# Fitting an antibody to a helical site of mixed charge

Exposed hydrophobic side chains and charges of both signs share this largely helical site, so a binder must cover the former without burying the latter unpaired. The target was restriction endonuclease subunit S from a Terrabacteria group organism, possibly just one domain of it, and the binder was an antibody Fv. All structures and effects on binding were computed, and none was tested experimentally.

Target: MATITFQIPDELALRLDPLKDELPQILMLGLREVEANPSNGFSGLTQILEFIASLPSPEEILALRLSDVLQAEIDTLLEKNRTEGLTPIEQRLWQQYEFVEHLVRIAKAQALLKLSEVA

Starting antibody: VH: QVQLVQSGAEVKKPGSSVKVSCKASGGIWSSPYGVYSWVRQAPGQGLEWMGGIYLYDGATNYAQKFQGRVTITADESTSTAYMELSSLRSEDTAVYYCARPQFFIPMAVWGQGTTVTVSS VL: DIQMTQSPSSVSTSVGDRVTITCRASQDIYDYLAWYQQKPGKAPKLLIYDADSLQSGVPSRFSGSGSGTDFTLTISTLQPEDFATYYCQQYLEEPLTFGGGTKVDIK

Numbering is sequential along each chain. Antibody residues are labelled heavy-chain or light-chain; all others belong to the target. Each round was compared with the current lead, initially the starting antibody.

## Round 1: heavy-chain S31→D, Y33→L and P101→A

Predicted binding was reduced. In CDR-H1, the serine had hydrogen-bonded to E98, whereas aspartate put a negative charge beside it, a likely source of repulsion. Leucine kept the tyrosine's packing on E98 and F99 but missed H102. The CDR-H3 alanine lost a faint contact with R105, and the pose shifted.

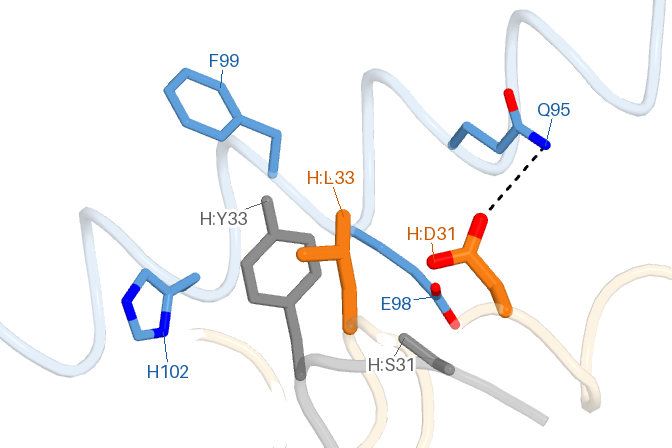
Heavy-chain S31→D and Y33→L near E98, F99 and H102, with old side chains gray, new ones orange and target residues blue. Here and below, any dashes link polar atoms that lie close in one sampled model; the text follows the consensus of the predictions, so the two can differ.

## Round 2: heavy-chain F103→W and light-chain Y32→K

The variant ranked about level, leaving the lead in place. In CDR-H3, tryptophan kept the packing on L70, I74, Y97 and E101 and reached L45 and V100, but lost L66 and a backbone hydrogen bond to E101. The CDR-L1 lysine bonded to the backbone of L64 instead of L62, and replaced a hydrogen bond to K108 with a like-charge approach. Gains and losses may have cancelled.

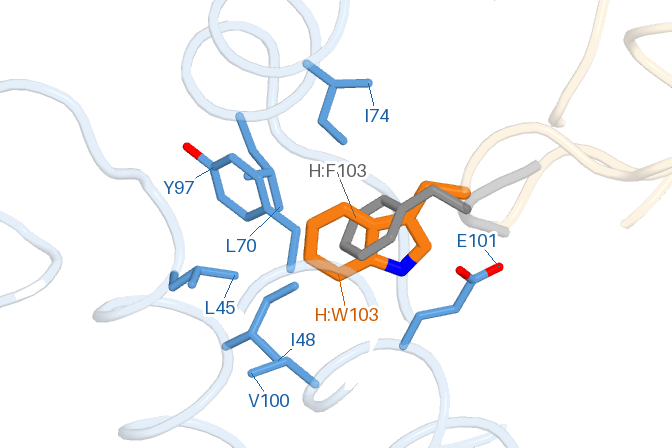
Heavy-chain F103→W among L45, L70, I74, Y97 and V100.

## Round 3: heavy-chain V35→D and F104→L

Predicted binding was essentially unchanged, and neither edit was kept. The CDR-H1 aspartate turned packing on R105 into a salt bridge. In CDR-H3, leucine retained V104 and the backbone bond to E101 but lost the ring's packing on I48, L66 and E101, possibly offsetting the new charge pair.

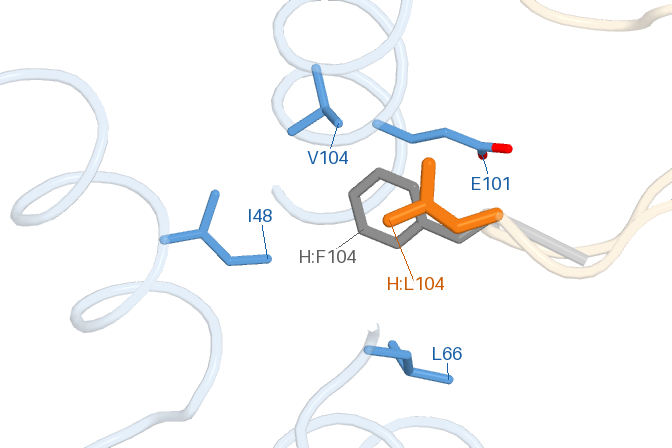
Heavy-chain F104→L beside I48, L66, E101 and V104.

## Round 4: heavy-chain Y56→Q and light-chain D52→I

This pair ranked lower. In CDR-H2, glutamine packed on H102 as tyrosine had. The clearer change was in CDR-L2, where isoleucine could not replace the aspartate's salt bridge to R65 and made no lasting contact. That lost bridge was the likelier cause.

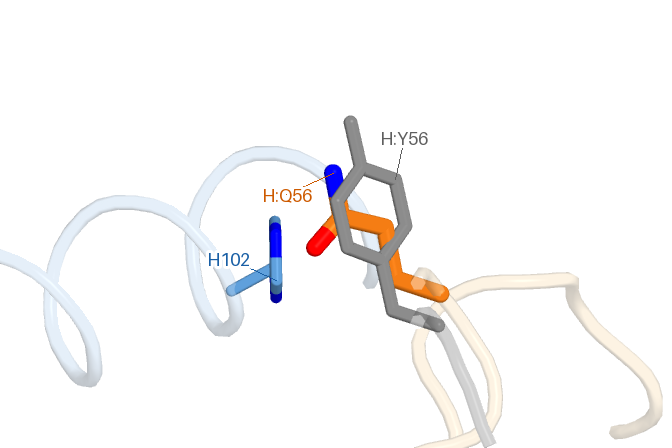
Heavy-chain Y56→Q next to H102.

## Round 5: heavy-chain I28→M and light-chain L92→N

Computed binding went down sharply. The CDR-H1 isoleucine had rested on N81 and W94, and the CDR-L3 leucine on L112. Polar asparagine would be a poor partner for L112, but the variant could not be placed reliably, so its contacts offered no explanation.

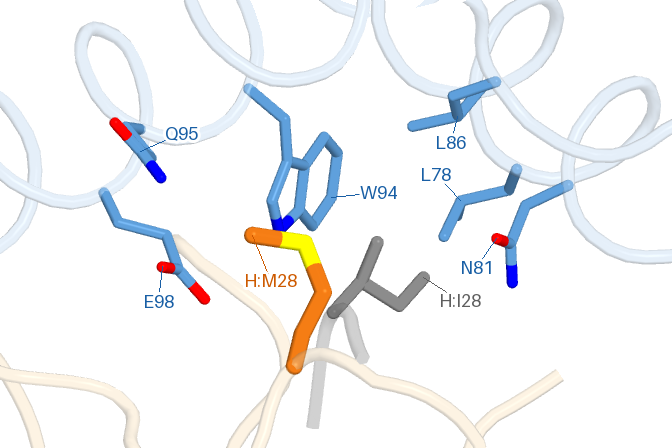
Heavy-chain I28→M near N81 and W94, with the variant laid onto the earlier pose.

## Round 6: heavy-chain D57→E and F104→M

Computed binding went up, and this variant became the current lead. The CDR-H2 aspartate had made no stable contact; glutamate, one carbon longer, formed a salt bridge with R105. Flexible methionine kept V104 and the backbone bond to E101 while trading the ring's other packing for L64 and R65. Either edit could have contributed.

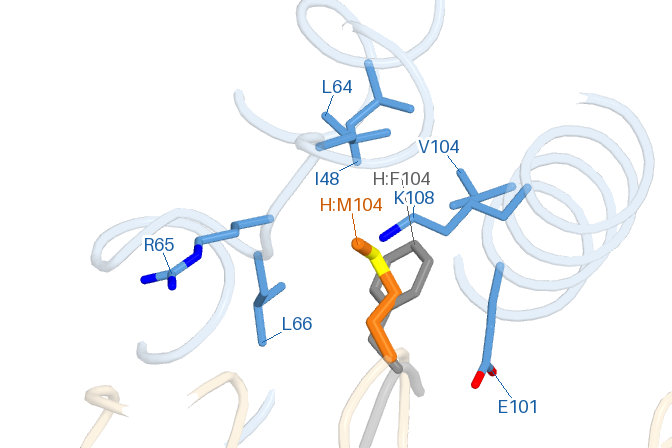
Heavy-chain F104→M among L64, R65, E101 and V104.

## Round 7: heavy-chain Y54→I and F103→Y

The result ranked worse. In CDR-H2, isoleucine gave up the ring's packing on R105 and only grazed H102, while nearby heavy-chain E57 lost its salt bridge. The CDR-H3 tyrosine added I48 and V100 but lost the backbone bond to E101. Uncovering R105 may have outweighed the gains, which included a bridge from heavy-chain R100 to E98.

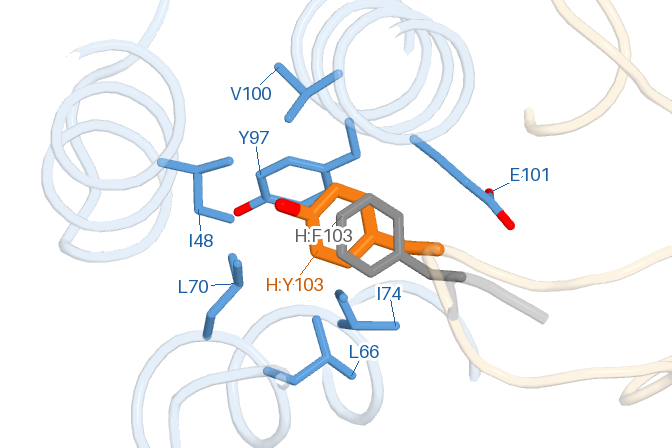
Heavy-chain F103→Y among I48, I74, Y97 and V100.

## Round 8: heavy-chain F103→K and light-chain Y49→F

Predicted binding was improved, and both edits entered the lead. Lysine still packed on L66 and I74, added Q71, formed a salt bridge with D75 and made backbone hydrogen bonds with Y97 and E101. Its long hydrocarbon stem and charged tip plausibly suited a hydrophobic patch with an acidic rim. The framework phenylalanine packed on Q71, to which tyrosine had hydrogen-bonded.

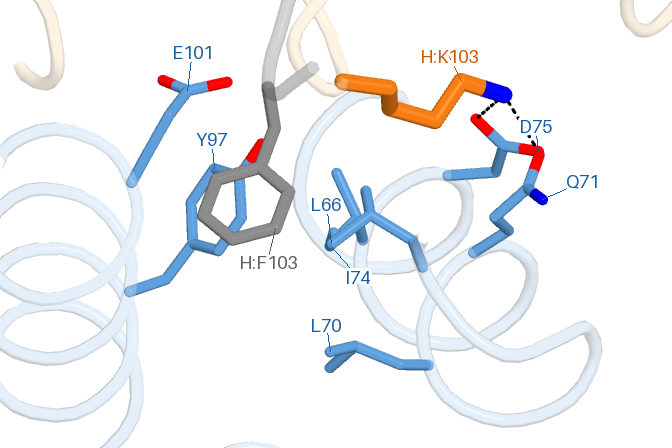
Heavy-chain F103→K beside L66, Q71, I74 and D75.

## Round 9: heavy-chain G26→S and Q102→I

The ranking hardly moved, so the lead stood. The CDR-H1 serine gained a hydrogen bond to N81 where glycine had no steady partner, and the CDR-H3 isoleucine added W94 to the glutamine's packing on L78. The contacts did not explain why these additions brought no gain.

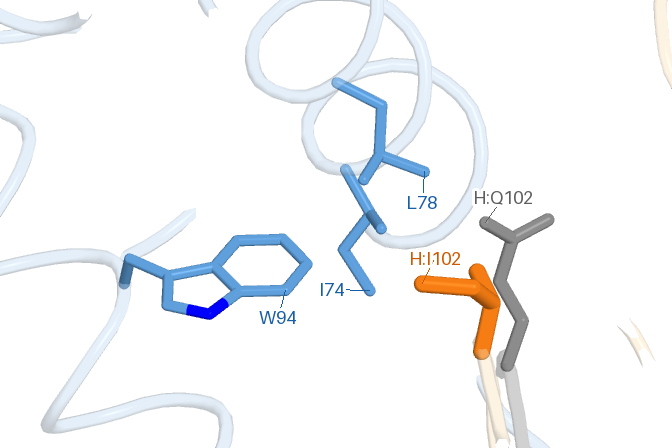
Heavy-chain Q102→I near L78 and W94.

## Round 10: heavy-chain G26→F, light-chain D50→S and L92→F

This variant was expected to be a much weaker binder. No dependable pose emerged. The edits added a ring at a position without stable contacts, removed a CDR-L2 carboxylate paired with R65, and enlarged the side chain facing L112. Their effects could not be separated.

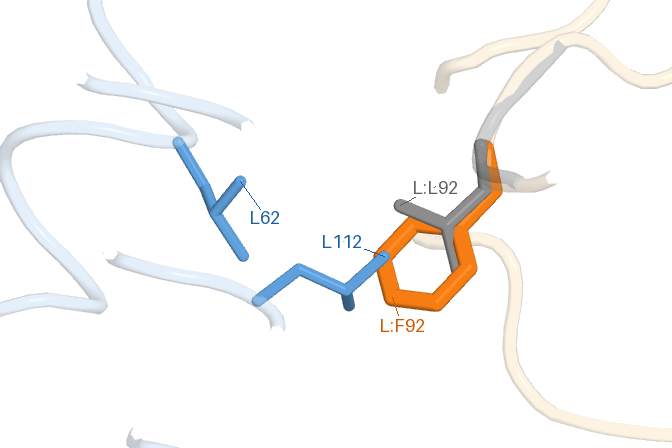
Light-chain L92→F near L62 and L112, with the variant laid onto the earlier pose.

## Round 11: heavy-chain I28→H and light-chain Y32→Q

The design ranked below the lead. Histidine lost the isoleucine's packing on N81, L86 and W94 and its backbone bond to W94. Glutamine preserved the bond to the L62 backbone, but not the tyrosine's packing on L62 and R65 or its bond to K108. Thinner packing in both regions was a plausible cause.

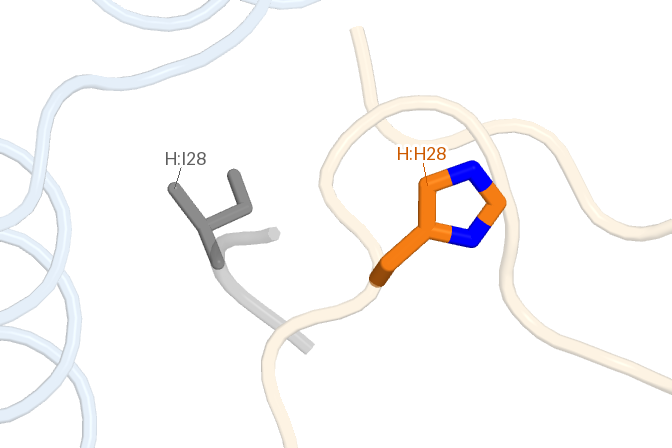
Heavy-chain I28→H, with the old binder laid onto the new pose and no target residue close enough to draw.

## Round 12: heavy-chain G27→W, I28→A and light-chain Y30→H

Computed binding held roughly steady, and the edits were set aside. Alanine lost the isoleucine's contacts, but the adjacent tryptophan covered L78, N81 and W94, where glycine had merely brushed N81 and Q91. This suggested that either position could cover the patch. In CDR-L1, histidine only skimmed L62, on which tyrosine had packed.

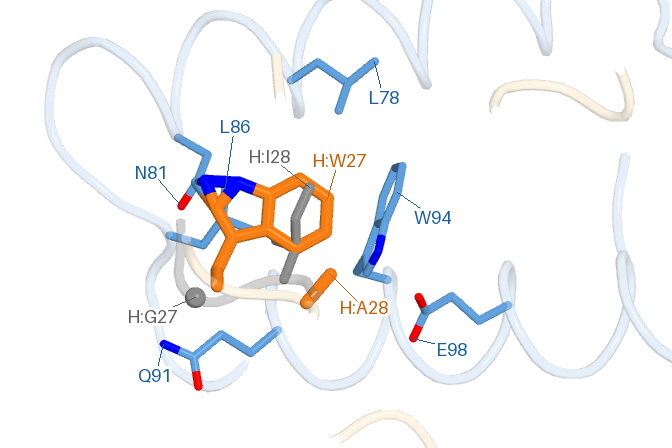
Heavy-chain G27→W and I28→A near L78, N81, L86 and W94.

## Round 13: heavy-chain Y56→P, K103→F and light-chain S56→N

Predicted binding fell. Phenylalanine regained its packing on L70, Y97 and E101 but surrendered the D75 salt bridge. Proline largely withdrew from H102, while the CDR-L2 asparagine packed on D75, which serine had only grazed. The result was consistent with a preference for lysine, although proline might also have been responsible.

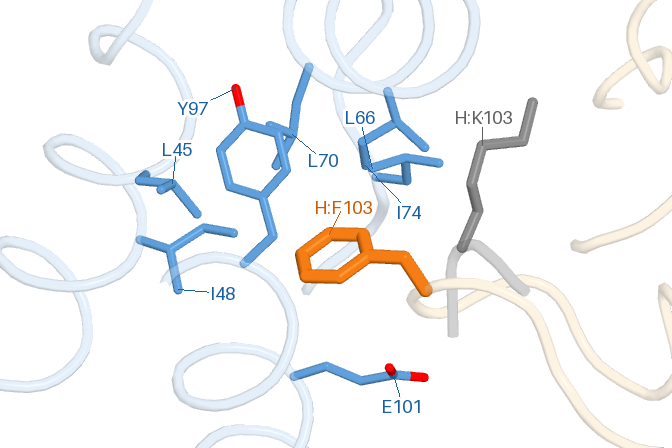
Heavy-chain K103→F among L66, L70, I74, Y97 and E101.

## Round 14: heavy-chain S31→N, light-chain Y30→I and Y32→F

These edits ranked far lower. Asparagine touched E98 without the serine's hydrogen bond, and isoleucine scarcely reached L62. Phenylalanine still packed on L62 but, lacking a hydroxyl, bonded to neither its backbone nor K108. The earlier lysine and glutamine had each kept a bond to the target backbone, so losing all these polar links together may have been costly.

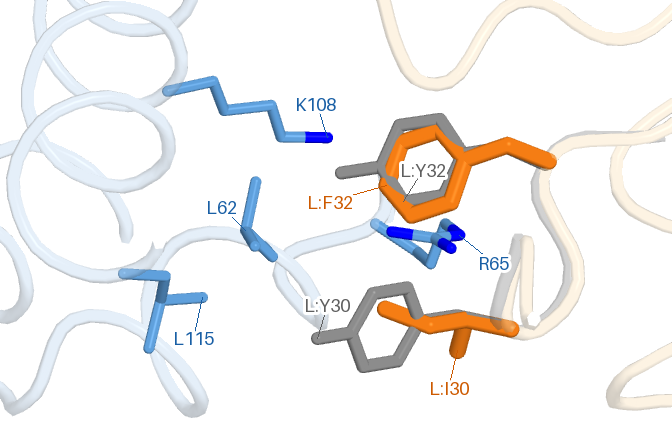
Light-chain Y30→I and Y32→F near L62, R65 and K108.

## Round 15: heavy-chain V35→T and light-chain L92→G

Computed binding dropped steeply. Threonine lost only a marginal contact with R105, while glycine removed the side chain covering L112. Light-chain Y32 picked up packing on L112 and lost its K108 bond, and heavy-chain K103 lost its backbone bond to E101. The missing leucine seemed the likelier trigger.

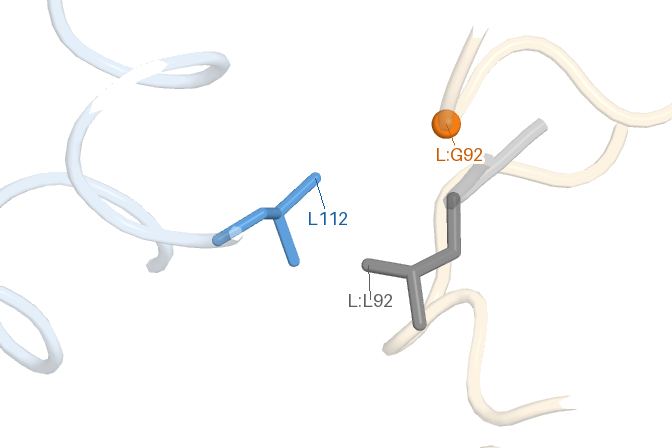
Light-chain L92→G opposite L112.

## Round 16: heavy-chain P101→R, M107→L and light-chain D50→M

This combination ranked higher and became the current lead. In CDR-H3, arginine formed a salt bridge with E101 where proline had no steady contact, and packed on R105 despite their like charges. Heavy-chain position 107 stayed off the target. The light-chain methionine still packed on R65, exchanging the salt bridge for a backbone hydrogen bond, and light-chain S53 also bonded to R65. These gains apparently outweighed lost backbone bonds from heavy-chain I28 to W94 and heavy-chain K103 to E101.

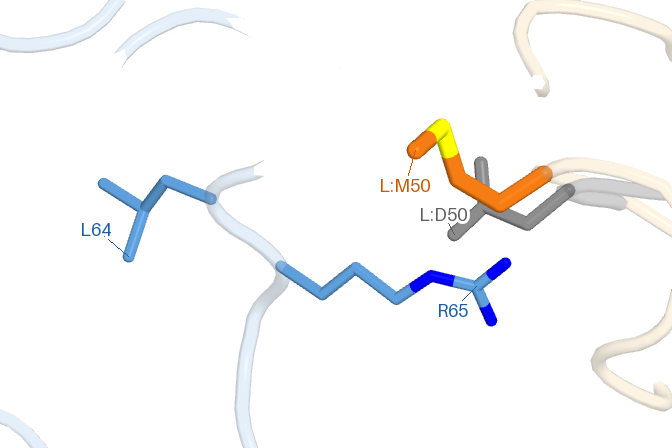
Light-chain D50→M beside L64 and R65.

## Round 17: heavy-chain Y33→M, Y54→F and light-chain L92→F

The variant ranked much worse. The edits removed the ring lying on E98, F99 and H102, took the hydroxyl from the ring against R105, and enlarged the partner of L112. With no trustworthy pose, the cause remained unresolved.

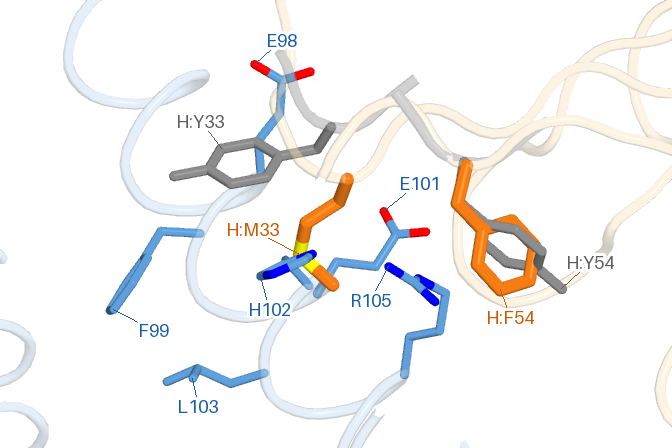
Heavy-chain Y33→M and Y54→F near E98, F99, H102 and R105, with the variant laid onto the earlier pose.

## The final design and what the target wants

The round 16 design was the overall best, ranking far above the start with a confidently modelled interface. It carried heavy-chain D57→E, P101→R, F103→K, F104→M and M107→L, and light-chain Y49→F and D50→M.

Final antibody: VH: QVQLVQSGAEVKKPGSSVKVSCKASGGIWSSPYGVYSWVRQAPGQGLEWMGGIYLYEGATNYAQKFQGRVTITADESTSTAYMELSSLRSEDTAVYYCARRQKMIPLAVWGQGTTVTVSS VL: DIQMTQSPSSVSTSVGDRVTITCRASQDIYDYLAWYQQKPGKAPKLLIFMADSLQSGVPSRFSGSGSGTDFTLTISTLQPEDFATYYCQQYLEEPLTFGGGTKVDIK

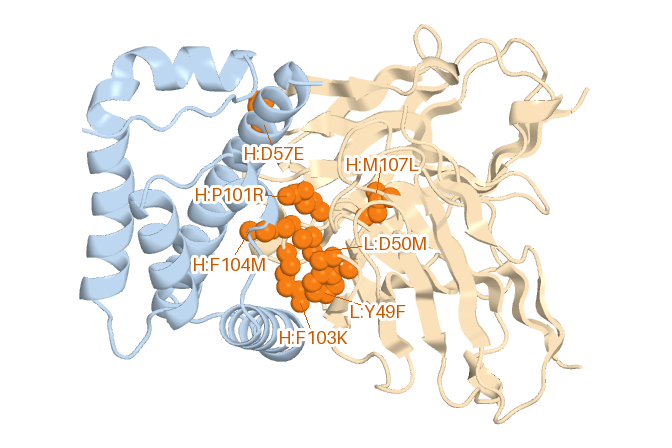
The final complex, with the target pale blue, the antibody pale orange and side chains changed from the start as orange spheres.

Although no edit was tried alone, the predictions favored long side chains that reached complementary charges: heavy-chain E57 for R105, heavy-chain R101 for E101 and heavy-chain K103 for D75. Light-chain D31 and D52 paired with R65, while light-chain position 50 accommodated methionine.

Around these pairs, the favored design placed hydrophobic side chains on exposed patches: heavy-chain M104 on L66 and V104, heavy-chain I28 on W94, and light-chain L92 on L112. Every variant replacing that leucine ranked far worse. Heavy-chain Y33, Y54 and Y56 lay along the helix bearing F99, H102 and R105. Light-chain Y30 and Y32 covered L62, with the latter also hydrogen-bonding to its backbone and to K108, and heavy-chain S31 supplied a hydroxyl for E98.

The predictions argued against an acid beside E98, dropping the light-chain D52 bridge, or stripping the hydroxyl from light-chain Y32. Larger rings at heavy-chain position 103 and extra contacts around N81 and W94 came with no predicted advantage.